The target is an alkylhydroperoxidase AhpD domain protein from Rhodobacterales.

Target sequence: MPRLPSLNENAALSDLFARFPGNAAPIIALVEEIMRGEGARDIAEREFIAAYASALNACAFCTGSHVIFAEAFGIAPGLIEQSLEDLDAAEISPPLREVLRYLQALNALPHRLTQADMDRVLTAGVSEAALVEALEISGLFNMMNRIIEGAGVAFDPRSDPQSHSVNAMRGAPRNHHYV

Starting minibinder: RRPITPEQVERLLRAHDRVEANVDDDDAFREAMRDFVKALIEVFGPREASYLFHFLSFDQIREFLEELLRELQ

Computed backbone of the complex, before any changes:
């Protein structure tokens, strides 16, 4: 349920931006360019990274929606969840594994990144351009996760696999996690 | 680029229905959601599909599709 009094209980992210249009256009454009523009990484891996970063921030809506998109673009169902559970055991490429490890360390508060962490990523075959792209995705979703969670919008109970019924989905608590 | 057809929009509405029909079965719900998203991507392309799915609620997407179908007919 939204935290802002002027938004309806069913408010989505679009309703937030319509009500408070200030920086909405540049934010939307940034999401589109980072997630769909030219870059080093294909769309499926960008969605993977977005879902992974969102899960680290406990943003259930963003995690669920980007898991679905990653799988639609060809990521094996369940693989993102496996990576979150045990990054070292997940059946992902070494370059992707080391990017995700770096982003997990970056996402900690306080982060404890070192040059050795960077060298590990580069040694796995990640180009500097591909790493910068992953940093951009991580930063974008840290911003988007906070906007969404802070305003309490863009939660759709029907995208929550823990929902009990259609009516319960419409009233489901925000803390459900997507798979 | 490609003109959207009423048949494509009707397919999307049926895929939307399948998601709602499966809300009580986690595996079937997730599969239906993937199918819906794949269909959105096929009809609208990856940019517009991403906007529709991530910025609109599931009910708002249906309202958009119903209005689009009316306009095409």
């Amino acid at each position: 349920m939204p935290r802002l009094p002027s938004l309806n209980e069913n408010a989505a992210l679009s309703d937030l931006f319509a009500r408070f249009p200030g920086n909405a256009a540049p934010i939307i454009a940034l999401v589109e360019e980072i997630m769909r523009g030219e870059g080093a990484r294909d769309i499926a891996e960008r969605e993977f990274i977005a879902a992974y970063a969102s899960a680290l921030n406990a943003c259930a809506f963003c995690t669920g929606s980007h898991v679905i998109f990653a799988e639609a673009f060809g990521i094996a169902p369940g693989l993102i969840e496996q990576s979150l559970e045990d990054l070292d055991a997940a059946e992902i490429s070494p370059p992707l594994r080391e990017v995700l490890r770096y982003l997990q360390a970056l996402n900690a508060l306080p982060h404890r990144l070192t040059q050795a962490d960077m060298d590990r990523v580069l040694t796995a075959g990640v180009s500097e351009a591909a790493l910068v792209e992953a940093l951009e995705i991580s930063g974008l979703f840290n911003m988007m996760n906070r906007i969404i969670e802070g305003a309490g919008v863009a939660f759709d109970p029907r995208s929550d696999p823990q929902s009990h019924s259609v009516n319960a989905m419409r009233g489901a608590p925000r803390n459900h996690h997507y798979v | 680029r490609r003109p959207i057809t009423p048949e494509q929009v009707e397919r999307l509405l049926r895929a939307h229905d399948r998601v709602e029909a499966n809300v009580d079965d986690d595996d079937a719900f997730r599969e239906a959601m993937r199918d819906f998203v794949k269909a959105l991507i096929e009809v609208f392309g990856p940019r517009e599909a991403s906007y529709l799915f991530h910025f609109l609620s599931f009910d708002q997407i249906r309202e958009f599709l119903e209005e689009l179908l009316r306009e095409l007919q």

All structures and effects on binding here are a model's informed guesses, not measurements.

Problem: Is D24S with F53I predicted to be neutral for binding?

Solution: No, it is predicted to be detrimental. The binder's Phe53, in helix 3, lies against target Ser65 and Phe69, whereas isoleucine reaches only Phe69, and the binder shifts. Loop residue Asp24 only grazes the target, so the lost ring is the likelier cause.

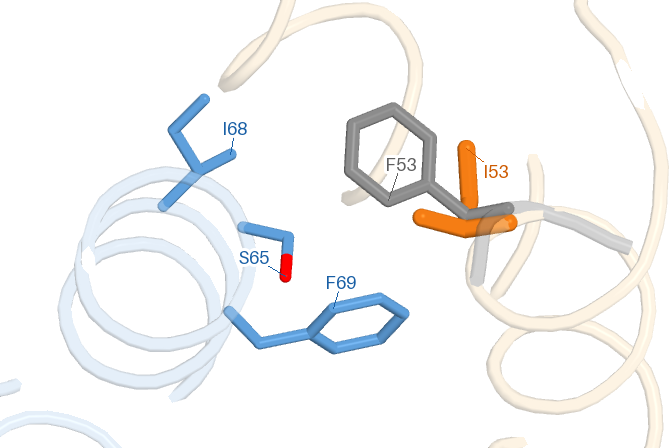
F53I beside target Ser65, Ile68 and Phe69, with the old side chain gray, the new one orange and target residues blue. The close-ups each come from a single predicted structure, whose polar contacts are dashed; only those that persist from model to model count as bonds in the text.

Problem: Should we expect the R47Y, H54A, Q60K mutant to keep, gain or lose binding?

Solution: It is predicted to lose some. In binder helix 3, Tyr47 still meets target Arg36 but cannot form arginine's salt bridge to Glu33, and Ala54 falls short of His66 and Phe69. In helix 4, Lys60 trades hydrogen bonds with target Ser14 and Asp15 for a salt bridge to Asp15.

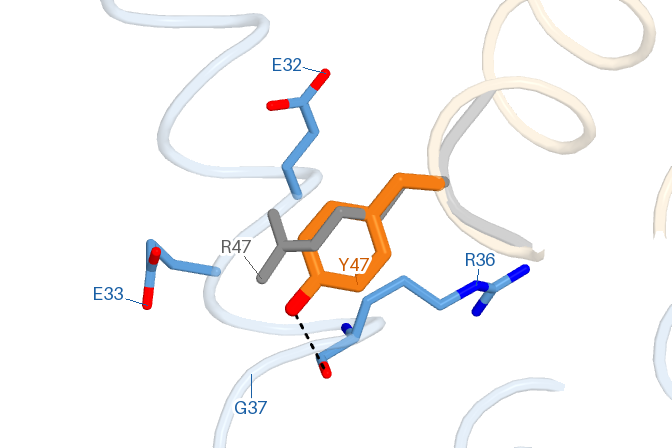
R47Y with target Glu32, Glu33, Arg36 and Gly37.

Problem: Is predicted binding worse or better with V37I, K38Y and F53M?

Solution: Far worse. The mutant has no reliable pose, so its contacts cannot be read. In the baseline, the best design so far, Val37 of helix 2 sits against target Ile68, Phe69 and Ala72, with binder Lys38 also on Ala72. Larger side chains may crowd this patch.

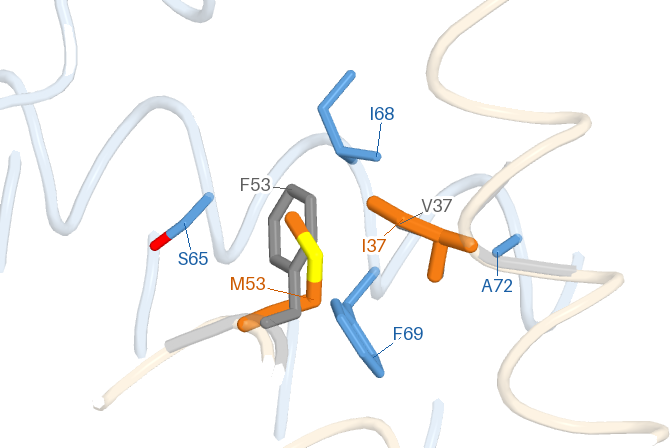
V37I and F53M laid onto the baseline pose, with target Ser65, Ile68, Phe69 and Ala72.

Problem: Do R34Q, P46A and F53M give better predicted affinity than the baseline?

Solution: No, poorer. In binder helix 2, Gln34 turns a salt bridge with target Glu71 into a hydrogen bond and leaves Ile68 and Pro77. Ala46, in helix 3, keeps target Phe73 but loses the backbone hydrogen bond to Arg36, while Met53 leaves Ser65. Any of these losses could contribute.

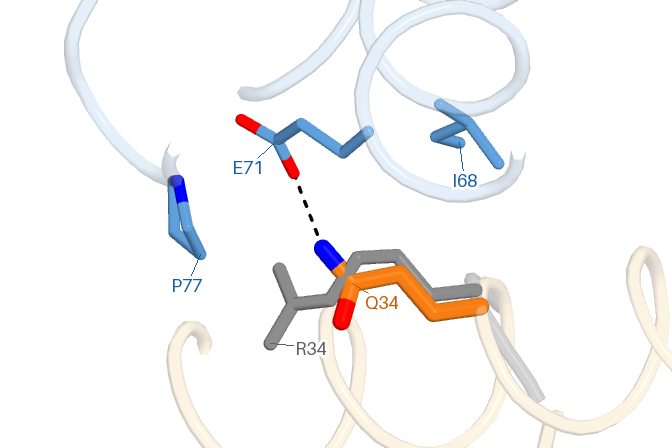
R34Q with target Ile68, Glu71 and Pro77.

Problem: Are K38Y, F55V and F58Y together predicted to enhance affinity, reduce it or leave it alone?

Solution: They are predicted to reduce it. The binder's Tyr38 only brushes target Ala72. Val55, in helix 3, retains the backbone hydrogen bonds to target Ser14 but no longer reaches Phe17 or Ile28. Tyr58, in helix 4, finds target Ser159, which apparently does not compensate.

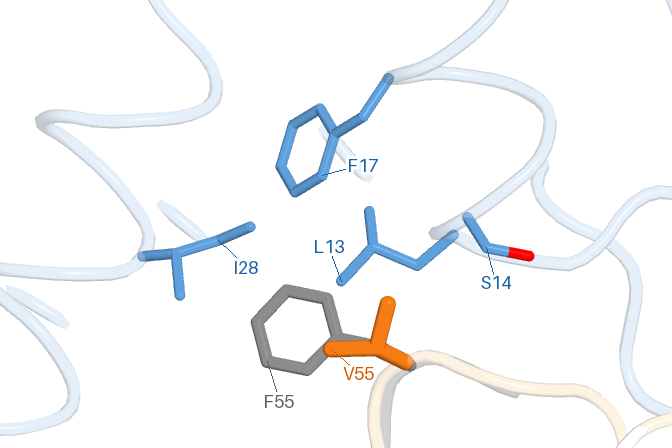
F55V with target Leu13, Ser14, Phe17 and Ile28.

Problem: True or false: E10R with R34V strengthens predicted binding.

Solution: True, and this mutant becomes the baseline. The binder's Val34 gives up the salt bridge and rests on target Ile68, Glu71 and Ala72. As the pose adjusts, binder Ser50 gains Phe69 and Phe53 gains Ile68. A compact nonpolar group plausibly suits this surface better than arginine or glutamine. Arg10, in helix 1, makes no lasting contact, though its charge may matter.

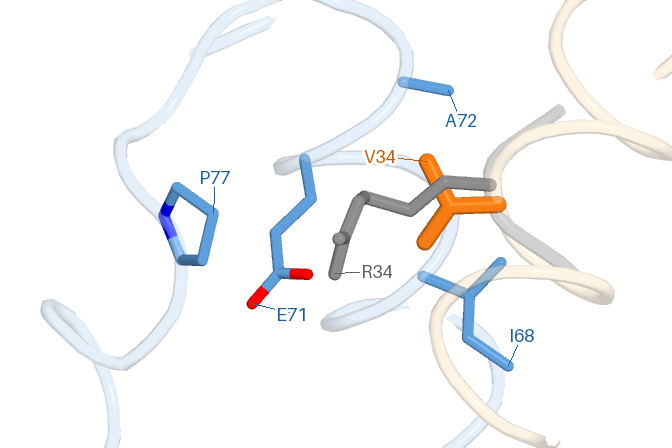
R34V with target Ile68, Glu71, Ala72 and Pro77.

Problem: Is the combination R47I, F53R, F58E neutral in the prediction?

Solution: No, it is strongly detrimental. The binder's Ile47 forfeits the salt bridge to target Glu33, and Glu58 hardly meets the target. Arg53 keeps Phe69 but loses Ser65 and Ile68, and its charge is probably unwelcome on this largely nonpolar patch.

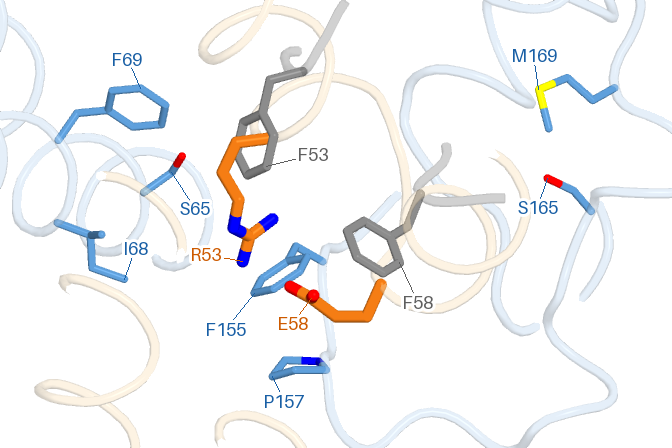
F53R and F58E with target Ser65, Ile68, Phe69, Phe155, Pro157, Ser165 and Met169.

Problem: Would you expect K38F with L56F to keep, gain or lose binding?

Solution: The prediction is a loss. The binder's Phe38 touches target Ala72 just as lysine does, and loop residue Phe56 settles on target Ser14. The contacts offer no clear explanation, although every mutant with a ring at position 38 has fared poorly.

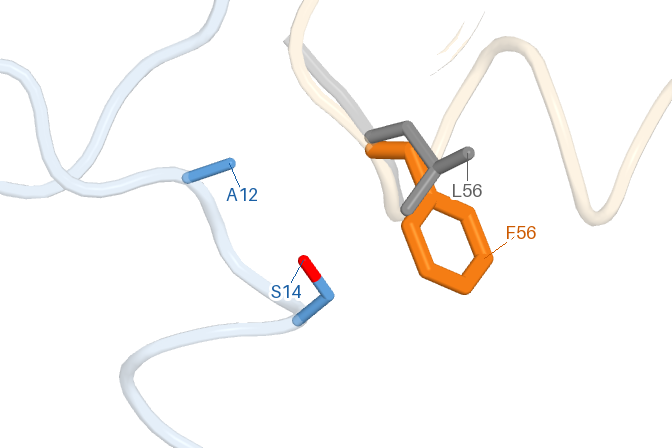
L56F with target Ala12 and Ser14.

Problem: Do F29Q, F53I and L56G make modelled binding worse or better?

Solution: Much worse. In binder helix 2, Gln29 largely lets go of target Arg158. Ile53 loses Ser65 and Ile68, and binder Ser50 leaves Phe69. Gly56 is as peripheral as leucine but may loosen its loop. Losing Phe53 is the recurring suspect, though it is never tested alone.

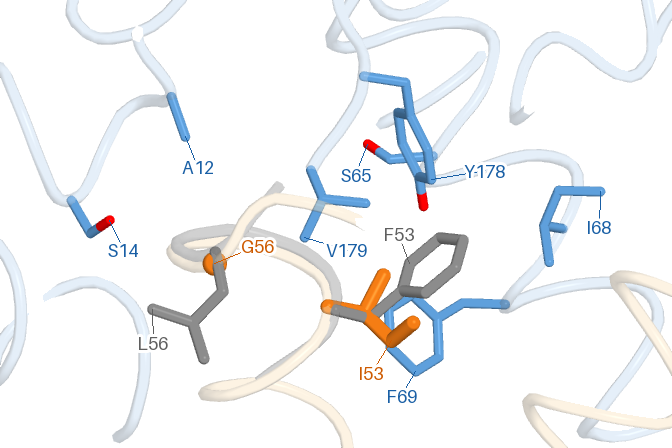
F53I and L56G with target Ala12, Ser14, Ser65, Ile68, Phe69, Tyr178 and Val179.

Problem: Does the M33V, Y51L, D59Q mutant beat the baseline in predicted affinity?

Solution: No, it is about equal, and the baseline stays. In binder helix 2, Val33 preserves methionine's contact with target Ile68. In helix 3, Leu51 meets Glu32 where tyrosine meets Ile28, and Gln59 in helix 4 gives up only glancing contacts. Binder Arg47 adds a salt bridge to Glu32, perhaps offsetting small losses.

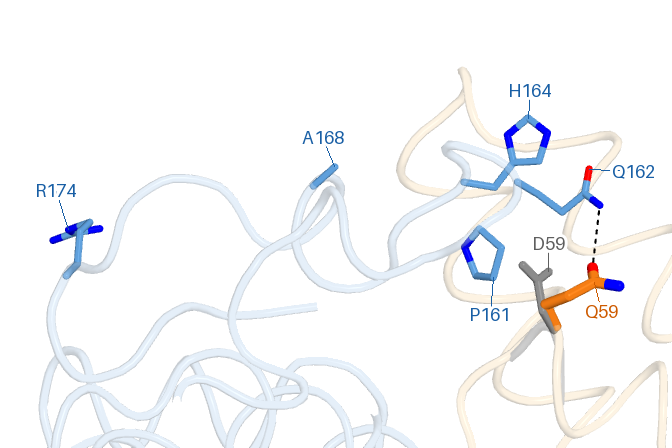
D59Q with target Pro161, Gln162, His164, Ala168 and Arg174.

Problem: How would you class L13M, M33K and F55S together: predicted to enhance affinity, reduce it or do neither?

Solution: Neither. The binder's Ser55 loses the ring's packing on target Leu13, Phe17 and Ile28, yet keeps the backbone bonds to Ser14. Lys33 stays on Ile68 and hydrogen-bonds to the backbone of target Pro157 and Asp160, while binder Glu20 pairs with Arg158. These gains may mask a cost at position 55. Binder Met13 stays off the interface.

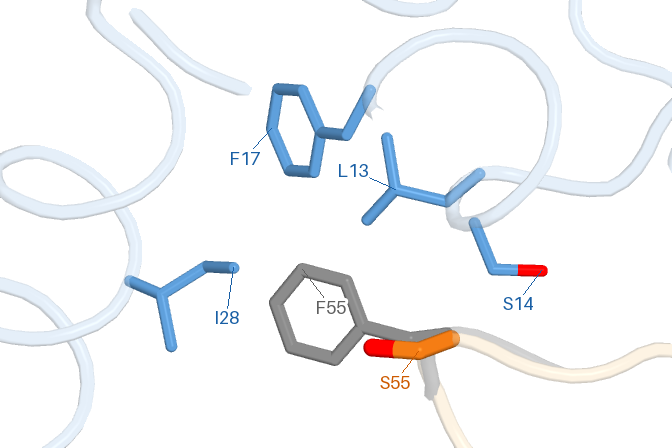
F55S with target Leu13, Ser14, Phe17 and Ile28.

Problem: True or false: V23I with H54Q improves computed binding.

Solution: False; it is essentially unchanged. Binder loop residue Ile23 exchanges packing on target Met169 for a backbone hydrogen bond to His164. Gln54 largely withdraws from target Ser65, His66 and Phe69, suggesting that histidine's packing is dispensable.

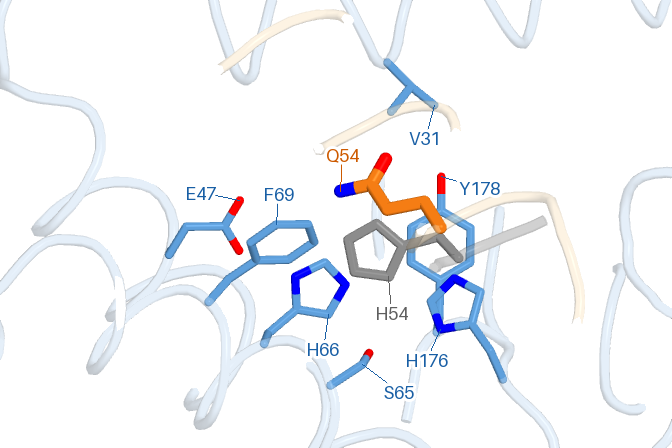
H54Q with target Val31, Glu47, Ser65, His66, Phe69, His176 and Tyr178.

Problem: Is R14M with I41Y a neutral change for predicted binding?

Solution: No, it is detrimental. The binder's Ile41, in helix 2, spans target Phe69 and Phe73. Tyrosine keeps only Phe73, and binder Pro46 loses that ring as the pose moves. Since binder position 14 makes no stable contact, the bulky tyrosine is the likelier cause.

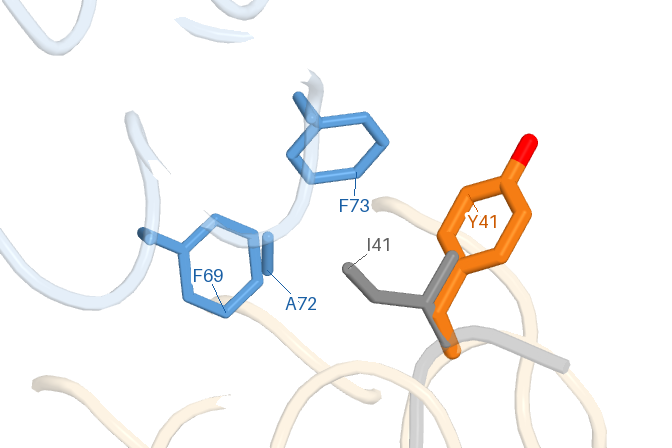
I41Y with target Phe69, Ala72 and Phe73.

Problem: Is the H16F, E20Q mutant likely to keep, gain or lose binding?

Solution: It is predicted to keep it, and the baseline stands. Both substitutions lie in binder helix 1. Position 16 has no lasting target contact before or after, and Gln20 merely loosens a contact with target Met169, which seems to matter little.

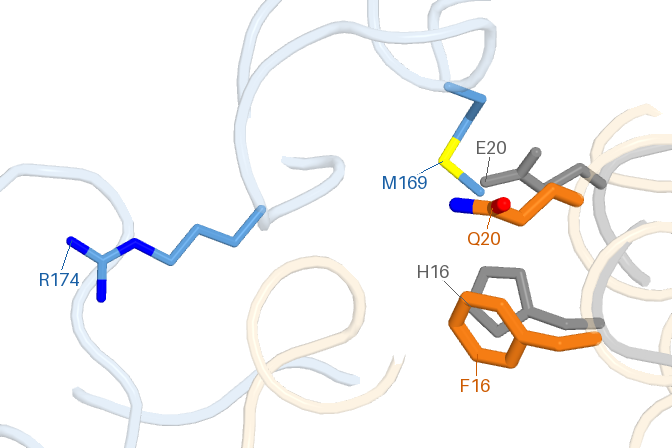
E20Q and H16F with target Met169 and Arg174.

Problem: Is binding expected to be worse or better with R30H and S50Q?

Solution: Better, and both are carried forward. In binder helix 2, His30 replaces salt bridges to target Glu71 and Glu81 with packing and a hydrogen bond on Glu71. In helix 3, Gln50 leaves Phe69 and hydrogen-bonds to target Arg36, while binder Arg47 gains a salt bridge to Glu32 and Phe55 reaches Val31. Well-placed neutral polar groups may be worth more here than the lost ion pairs, but neither substitution can be credited alone.

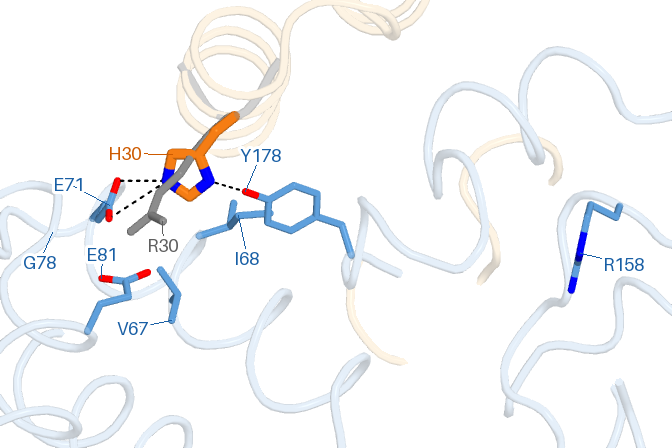
R30H with target Val67, Ile68, Glu71, Gly78, Glu81, Arg158 and Tyr178.

Problem: Do F29T, V37A and D59S raise predicted affinity above the baseline?

Solution: Yes, and all three are kept. The binder's Ala37 retains only target Phe69, Thr29 meets His164 instead of His176, and Ser59 drops a hydrogen bond to Ser165. In the shifted pose, binder Val19 packs against target Pro161, while binder Asp26 and His30 hydrogen-bond to His164 and Ser165, respectively. Smaller side chains may let helix 2 seat better, which would fit the poor showing of the mutant containing V37I.

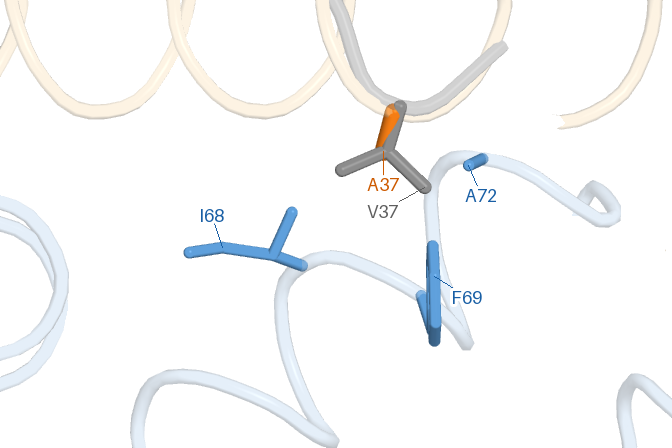
V37A with target Ile68, Phe69 and Ala72.

This mutant is the best overall, with a confidently modelled interface and predicted binding far better than at the start.

Final sequence: RRPITPEQVRRLLRAHDRVEANVDDDDATHEAMVDFAKALIEVFGPREAQYLFHFLSFSQIREFLEELLRELQ

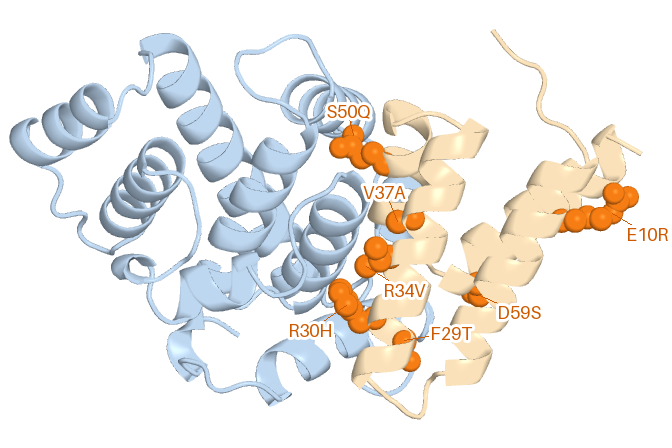
The final complex, with the target pale blue, the binder pale orange and side chains that differ from the start as orange spheres.

What, then, does this target want? The predictions favor compact nonpolar side chains against its Ile68, Phe69, Ala72 and Phe73: binder Val34, Ala37 and Ile41, with an aromatic Phe53 alongside. Around that core they favor Arg47 for the target's Glu32 and Glu33, Gln50 for its Arg36, and His30 for its Glu71 and Ser165. Binder position 55 holds target Ser14 through backbone bonds, and phenylalanine there adds hydrophobic packing, though it is not indispensable. Binder positions 33 and 54 allow some variety.

The predictions argue against replacing binder Phe53 or Arg47, enlarging position 37, or placing rings at 38 or 41. Because substitutions always come in groups, each of these preferences remains an inference.